Mutating a minibinder against a Capnocytophaga YhcH/YjgK/YiaL family protein

The target was a YhcH/YjgK/YiaL family protein from Capnocytophaga, with the sequence: MIVAHLNHSERYEKLHPAFTKVFAHIKQTNFLNLELGKIEFDGEDVFFINAEPECLSKENQVLEYHQKYLDIHVLLTGEETIGWKSLTDCKHEKKAFNTEEDYGLYEDQPTTYVTLQPKHFAIVYPEDAHAPIIGQGKIRKIVVKIKVL

The starting design was a helical minibinder of 92 residues: GLTEDEEYDLEARKLRKYIEREYKKLVRKFKKADKKNDKKAYRKIKKEAGRLQKYVEKFINKYPPPDPYIFLQNAPSQLRKMMEKIEKALKQ

Predicted complex (target, then binder):
Amino acid sequence: MIVAHLNHSERYEKLHPAFTKVFAHIKQTNFLNLELGKIEFDGEDVFFINAEPECLSKENQVLEYHQKYLDIHVLLTGEETIGWKSLTDCKHEKKAFNTEEDYGLYEDQPTTYVTLQPKHFAIVYPEDAHAPIIGQGKIRKIVVKIKVL
Amino acid sequence: GLTEDEEYDLEARKLRKYIEREYKKLVRKFKKADKKNDKKAYRKIKKEAGRLQKYVEKFINKYPPPDPYIFLQNAPSQLRKMMEKIEKALKQ
């Protein structure tokens, strides 16, 4: 999992062919003025989720993971803590992987927590089990889903 | 009997379908009421939206939605925005 400020996205943009265009779009778009929900960007290969979730306590959030897509989480307003554990180390399955919906769940405790401030991002790969939206109150965030190579 | 994981998954899927159906029904009712400026329908829809919002918030606390359920992550805010639009319409 990569955690950084949007001002330094260039360091990571060669990790996937789509990243340069995705980070440029993130920086050029005021998502606070757009409607909530899915935003198409490049067919099924890249799409954005514009969200205003209510944060959950650590106790109430579980680890999720994906196989078809990687995520870029970008915080727009508020504060978000994301729990992390290497999928390789996860042992306590809560939900078997569902290929149609591209997720599975583990009830393992995260081994690391990171706290994002506005303009911070986290790149979450399939091997990164993660527990997002930990905190208090409502936040504004985007999640970019990018099909893995 | 079902394991705890199977019970979680089955109940979560049933509740997702219920919420999605009720949300779609409210959107249709709101569009019809808005087209006719039907203030009686507005008041009824506002009450229904408030109840559904509370129900969705309870669901999210019990069954935190992963990314595939984006409408659940946004549903409370979308229902609140619908109720705000109705309040403005009732005041003209």

All structures and changes in binding described here came from computation, not measurement.

On the binder's first helix, D5 and Y8 lay against target K94, while D9 and R16 formed salt bridges with target K95 and E101, respectively. Binder P64, in the loop before the third helix, rested on target L56 and Q61. Along that helix, P66 through Y69 met target E64, H66, E101 and Y103, I70 touched target I49, and N74 and S77 hydrogen-bonded to the target backbone in the segment from N50 to E52. This design was the first reference, the best design so far from which a mutant was made and against which it was judged.

Mutant 1. N61Q/I70L/N74F was predicted to diminish binding greatly. Binder N74 had hydrogen-bonded to the backbone of target N50 and E52, which a phenylalanine side chain cannot do. That loss was a plausible cause, but the mutant could not be placed reliably on the target, and the other two mutations may have contributed.

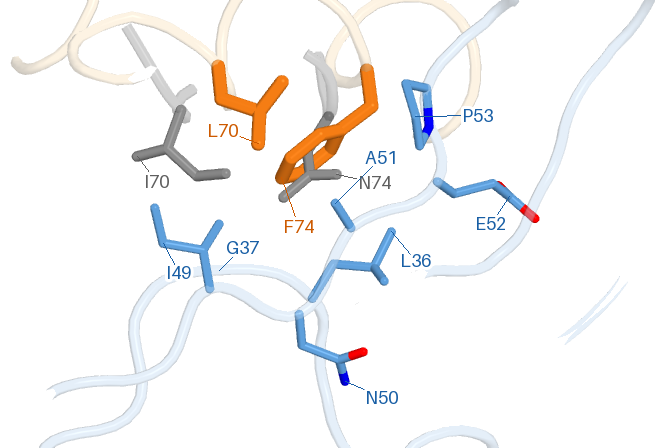
Binder N74F and I70L near target I49, N50, A51 and E52, with old side chains gray, new ones orange and target residues blue. Throughout, dashed lines are the polar contacts of just the one model drawn; the discussion ignores those that don't recur across predictions.

Mutant 2. Y8D/R13K/N74A was computed to be strongly unfavorable, and no dependable complex emerged. Alanine lacks the amide with which binder N74 had engaged the target backbone, and aspartate lacks the ring that binder Y8 had laid against target K94. Either loss could have mattered, whereas R13K preserved the charge.

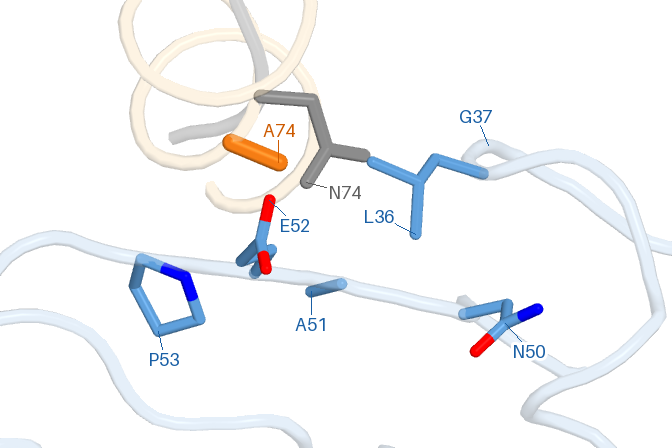
Binder N74A beside target L36, N50, A51 and E52.

Mutant 3. With D9Y/Y69R/S77N, the design was predicted to bind far worse. Its position was uncertain, so only the old contacts offered clues. Binder D9 had paired with target K95, binder Y69 had hydrogen-bonded to target E101 and Y103, and binder S77 to target E52. Polar contacts across the interface were thus put at risk together.

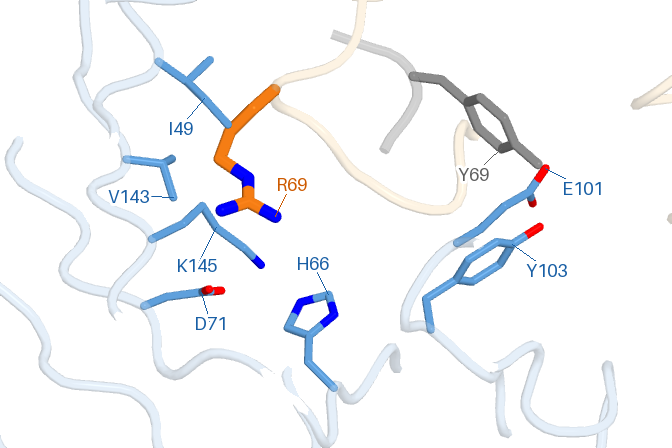
Binder Y69R, overlaid on the reference pose, near target H66, E101 and Y103.

Mutant 4. D9Y/N74R was predicted to be severely damaging and gave no trustworthy arrangement of the chains. Tyrosine removed the negative charge facing target K95. Arginine can donate hydrogen bonds, but it may have been too long to replace binder N74 against the target backbone.

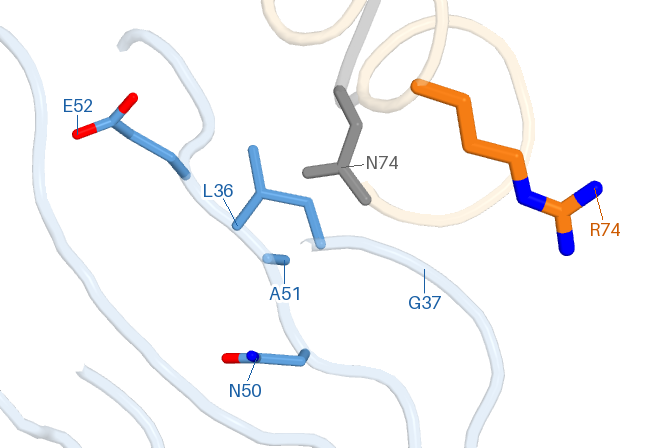
Binder N74R, overlaid on the reference pose, near target N50, A51 and E52.

Mutant 5. D9N/D67L/K81I was computed to be unfavorable. Binder L67 kept the backbone hydrogen bond to target E64 and settled against target H73 and V143, but gave up the aspartate's bonds to target H66 and K145. Binder N9 no longer paired with target K95, and I81 made no lasting contact. The new packing apparently did not repay the polar losses.

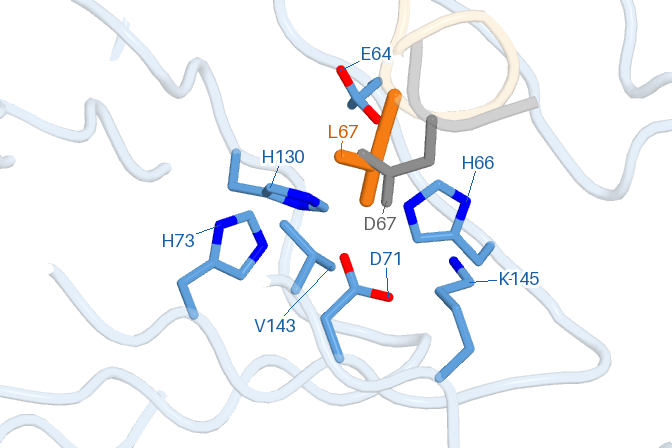
Binder D67L among target E64, H66, H73, V143 and K145.

Mutant 6. The combination D5W/D67S/S77N was predicted to diminish binding sharply. It altered binder residues that had touched target K94, K145 and E52, respectively, and left no credible pose to inspect. S77N had also appeared in mutant 3, suggesting, without proving, that the small serine suited its place beside target E52.

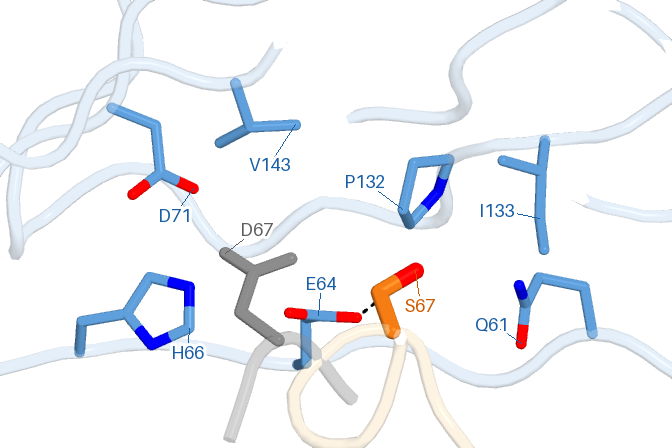
Binder D67S near target E64, H66 and D71.

Mutant 7. D9L/P66G was predicted to bind much worse, with no well-defined placement. Leucine could not maintain the salt bridge to target K95. Glycine removed the proline ring that had rested on target E64 and Y103, and probably loosened the start of the binder's third helix as well.

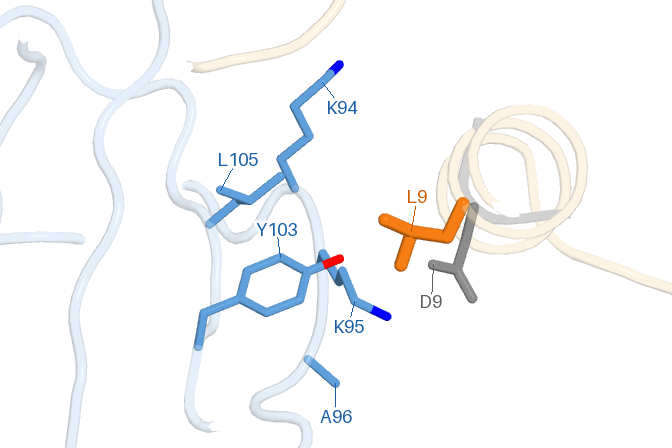
Binder D9L, overlaid on the reference pose, near target K94, K95 and Y103.

Mutant 8. P64V/Y69R was predicted to be damaging. Binder V64 only grazed target Q61 and V62, where proline had packed against target L56 and Q61. Binder R69 merely brushed target E101, losing the tyrosine's hydrogen bonds. The first helix also lost its hold on target K94, and a new hydrogen bond from binder D9 to target N98 seemingly did not compensate.

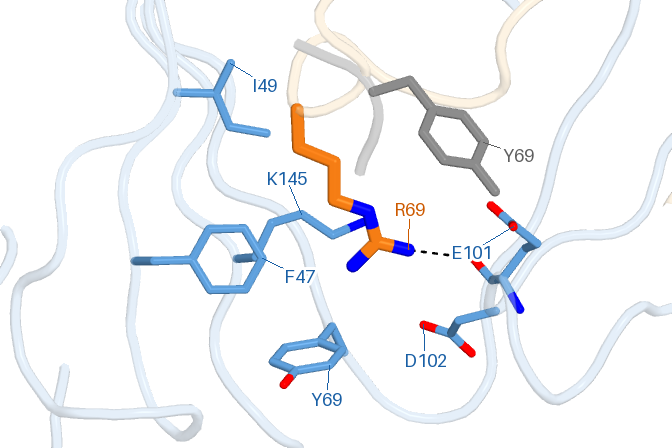
Binder Y69R near target E101, D102 and K145, with the old binder overlaid on the new pose.

Mutant 9. D5L/P64Y was predicted to bind worse. Both new side chains found partners, binder L5 in target K94 and K95, and binder Y64 in target L56 and V62. However, binder D67 lost its hydrogen bonds to target E64 and H66, so the larger side chains may have gained their packing at the expense of the fit elsewhere.

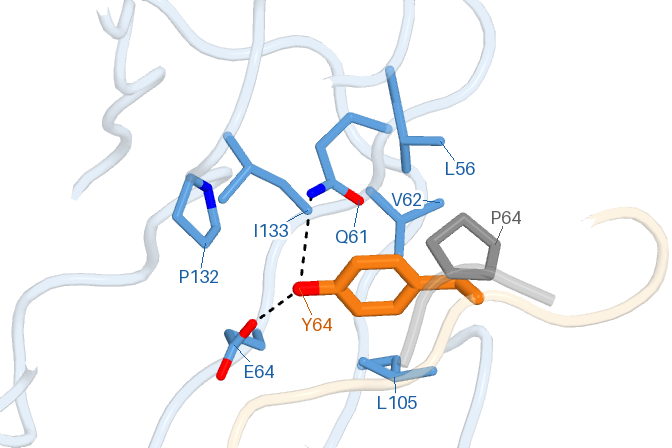
Binder P64Y beside target L56, Q61 and V62.

Mutant 10. P65A/D67S/P76A was predicted to boost binding and became the reference. The binder shifted: its A65 reached target I133, its D5 and Y8 moved from target K94 to K95, and D5 hydrogen-bonded to the backbone of target A96. Binder position 76 still had no stable contact. Serine at 67 sacrificed the salt bridge to target K145 but removed a negative charge from beside target E64 and D71. Relief of that repulsion may have helped, although losing the same charge had not been enough in mutants 5 and 6.

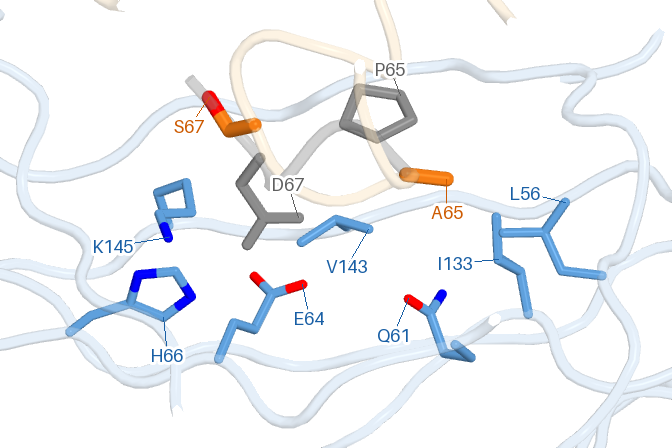
Binder D67S and P65A near target E64, H66, I133 and K145.

Mutant 11. E7Q/Y69R was computed to be favorable and was carried forward. Binder position 7 had no steady partner before or after. In the shifted pose binder Y69 had only skimmed target Y103, whereas R69 packed against target L56, and binder A65 now lay on target Y103 and L105. Salt bridges from binder R13 and K81 were lost. Unlike in mutants 3 and 8, the tyrosine had no hydrogen bonds to the target left to lose, which may explain the different result.

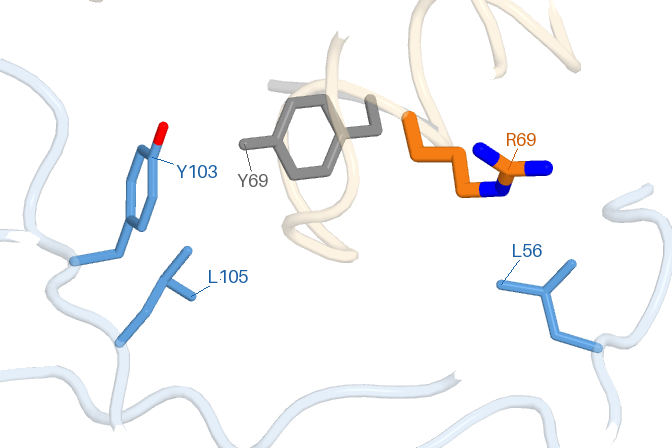
Binder Y69R with target L56, Y103 and L105.

Mutant 12. R69K/Q78F was predicted to diminish binding. Lysine kept the charge but scarcely reached target L56. Binder Q78 had packed against target L36 and hydrogen-bonded to its backbone, and phenylalanine did neither. These losses appeared to outweigh a restored salt bridge between binder K81 and target E52.

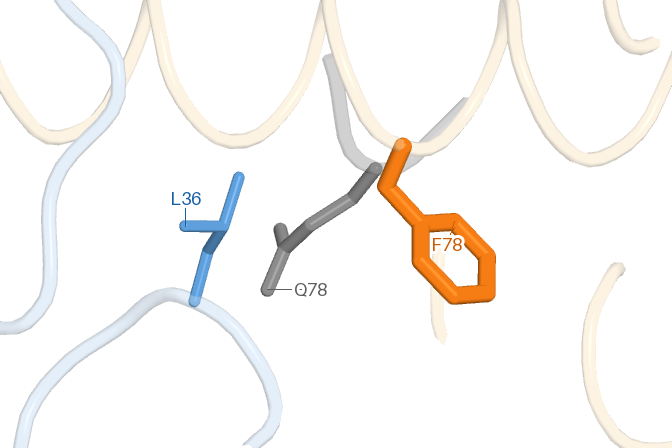
Binder Q78F beside target L36.

Mutant 13. A65L/S77V/K81M was computed to be highly unfavorable, and its binding mode could not be established. Leucine may have been too large for the spot binder A65 had occupied against target Y103 and L105. Valine, meanwhile, lacks the hydroxyl with which binder S77 could bond to target E52.

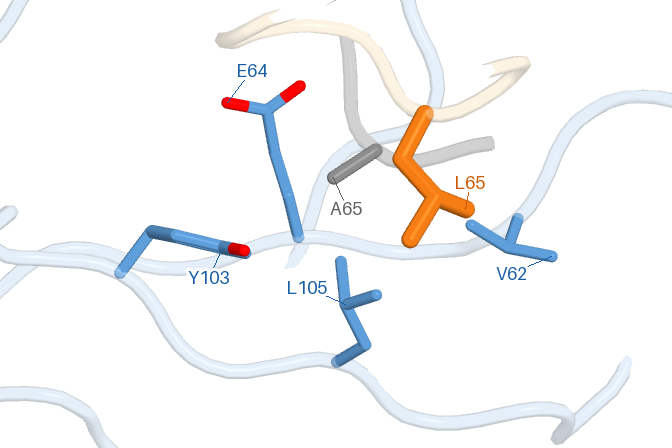
Binder A65L near target V62, E64, Y103 and L105.

Mutant 14. With R16Q/I70Y/N74D, the design was predicted to bind far worse and had no reliable pose. Glutamine removed the charge that had paired with target E101, and tyrosine added bulk where binder I70 had met target I133. Aspartate resembles asparagine in shape, but its side chain cannot donate a hydrogen bond and might have been repelled by target E52.

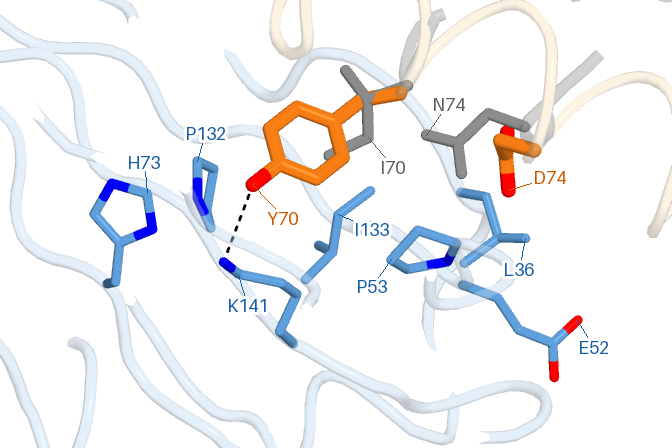
Binder I70Y and N74D near target L36, E52, P53 and I133.

Mutant 15. D5E/Y8I/Q78R was predicted to be tolerated, with essentially no change, and the reference was retained. Binder E5 gained a salt bridge to target K95 but lost the bond to the target A96 backbone, while binder I8 fell out of contact. Binder R78 lay against target E35 and L36 without the glutamine's hydrogen bond, and binder R13 paired again with target E101. Gains and losses seemed to cancel.

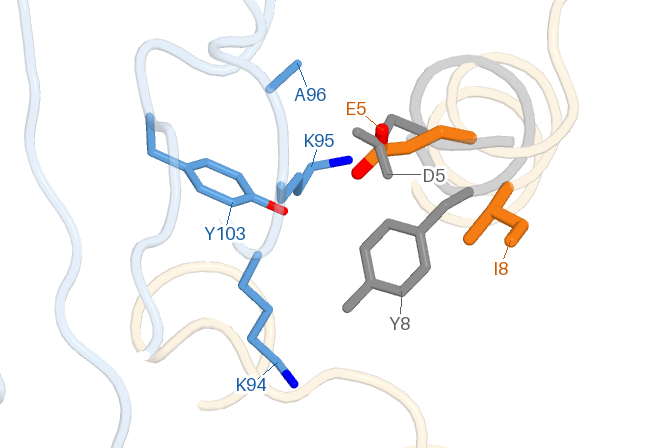
Binder D5E and Y8I near target K94, K95 and A96.

Mutant 16. P64V/P68I/I70L was predicted to be advantageous and became the reference. Binder V64 packed against target K94, which the proline had hardly reached, I68 kept the contact with target Y103, and L70 met target A51 and P53 instead of I133. Binder D9 and R13 also regained contacts with target Y103 and E101, respectively. Replacing two prolines may have let the segment settle more closely, though no mutation was tested alone.

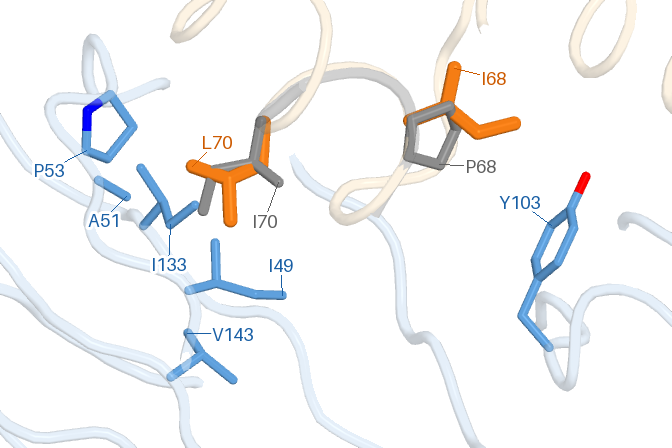
Binder I70L and P68I with target A51, P53, Y103 and I133.

Mutant 17. D34L/K91A was computed to be neutral and was not kept. Neither binder position, one in the first helix and one near the end of the third, held a contact with the target before or after, which probably accounted for the result.

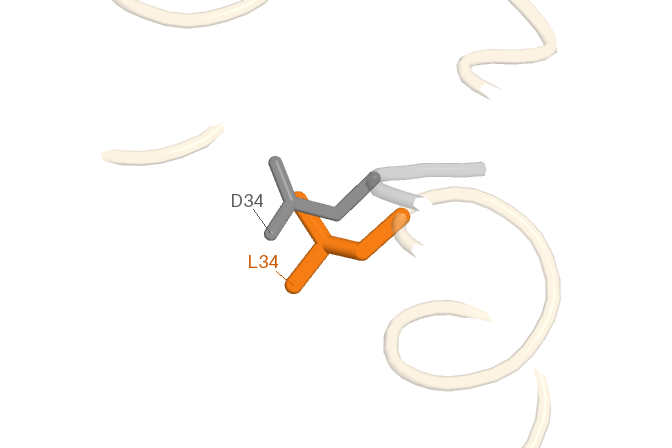
Binder D34L, with no target residue near enough to be drawn.

The best design was mutant 16, which carried E7Q/P64V/P65A/D67S/P68I/Y69R/I70L/P76A. It was predicted to bind far better than the starting design, and its interface was modelled with confidence.

Its sequence was: GLTEDEQYDLEARKLRKYIEREYKKLVRKFKKADKKNDKKAYRKIKKEAGRLQKYVEKFINKYVAPSIRLFLQNAASQLRKMMEKIEKALKQ

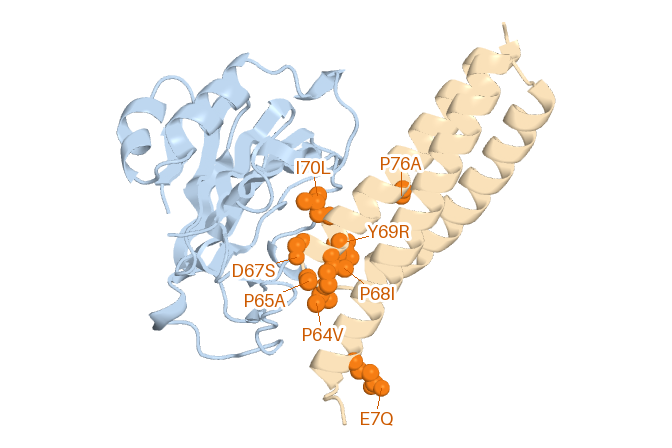
The final complex, with the target pale blue, the binder pale orange and side chains that differ from the start as orange spheres.

Overall, the predictions favored a binder whose third helix offered neutral polar side chains to the target: N74 to the backbone of target N50 and E52, S77 to target E52, and Q73 and Q78 to the backbone of target E54 and L36, respectively. On the first helix they favored complementary charges, with binder D9 facing target K95, binder R13 facing target E100 and E101, and binder R16 also reaching E101. Every mutant that replaced binder D9, N74 or S77 was predicted to bind worse, usually far worse, although each carried other mutations too.

Between these regions, the predictions favored close packing by binder residues 64 to 70. This meant small A65 on target Y103 and L105, rigid P66 and uncharged S67 beside target E64, long R69 on target L56, and aliphatic V64, I68 and L70 on target K94, Y103 and P53, respectively. They argued against combinations that put bulk at binder position 65, glycine at 66, or an aromatic ring at 64, 70, 74 or 78. These preferences depended on context, since P64V, D67S, Y69R and I70L each appeared in a mutant computed to be unfavorable before joining the best design alongside different mutations.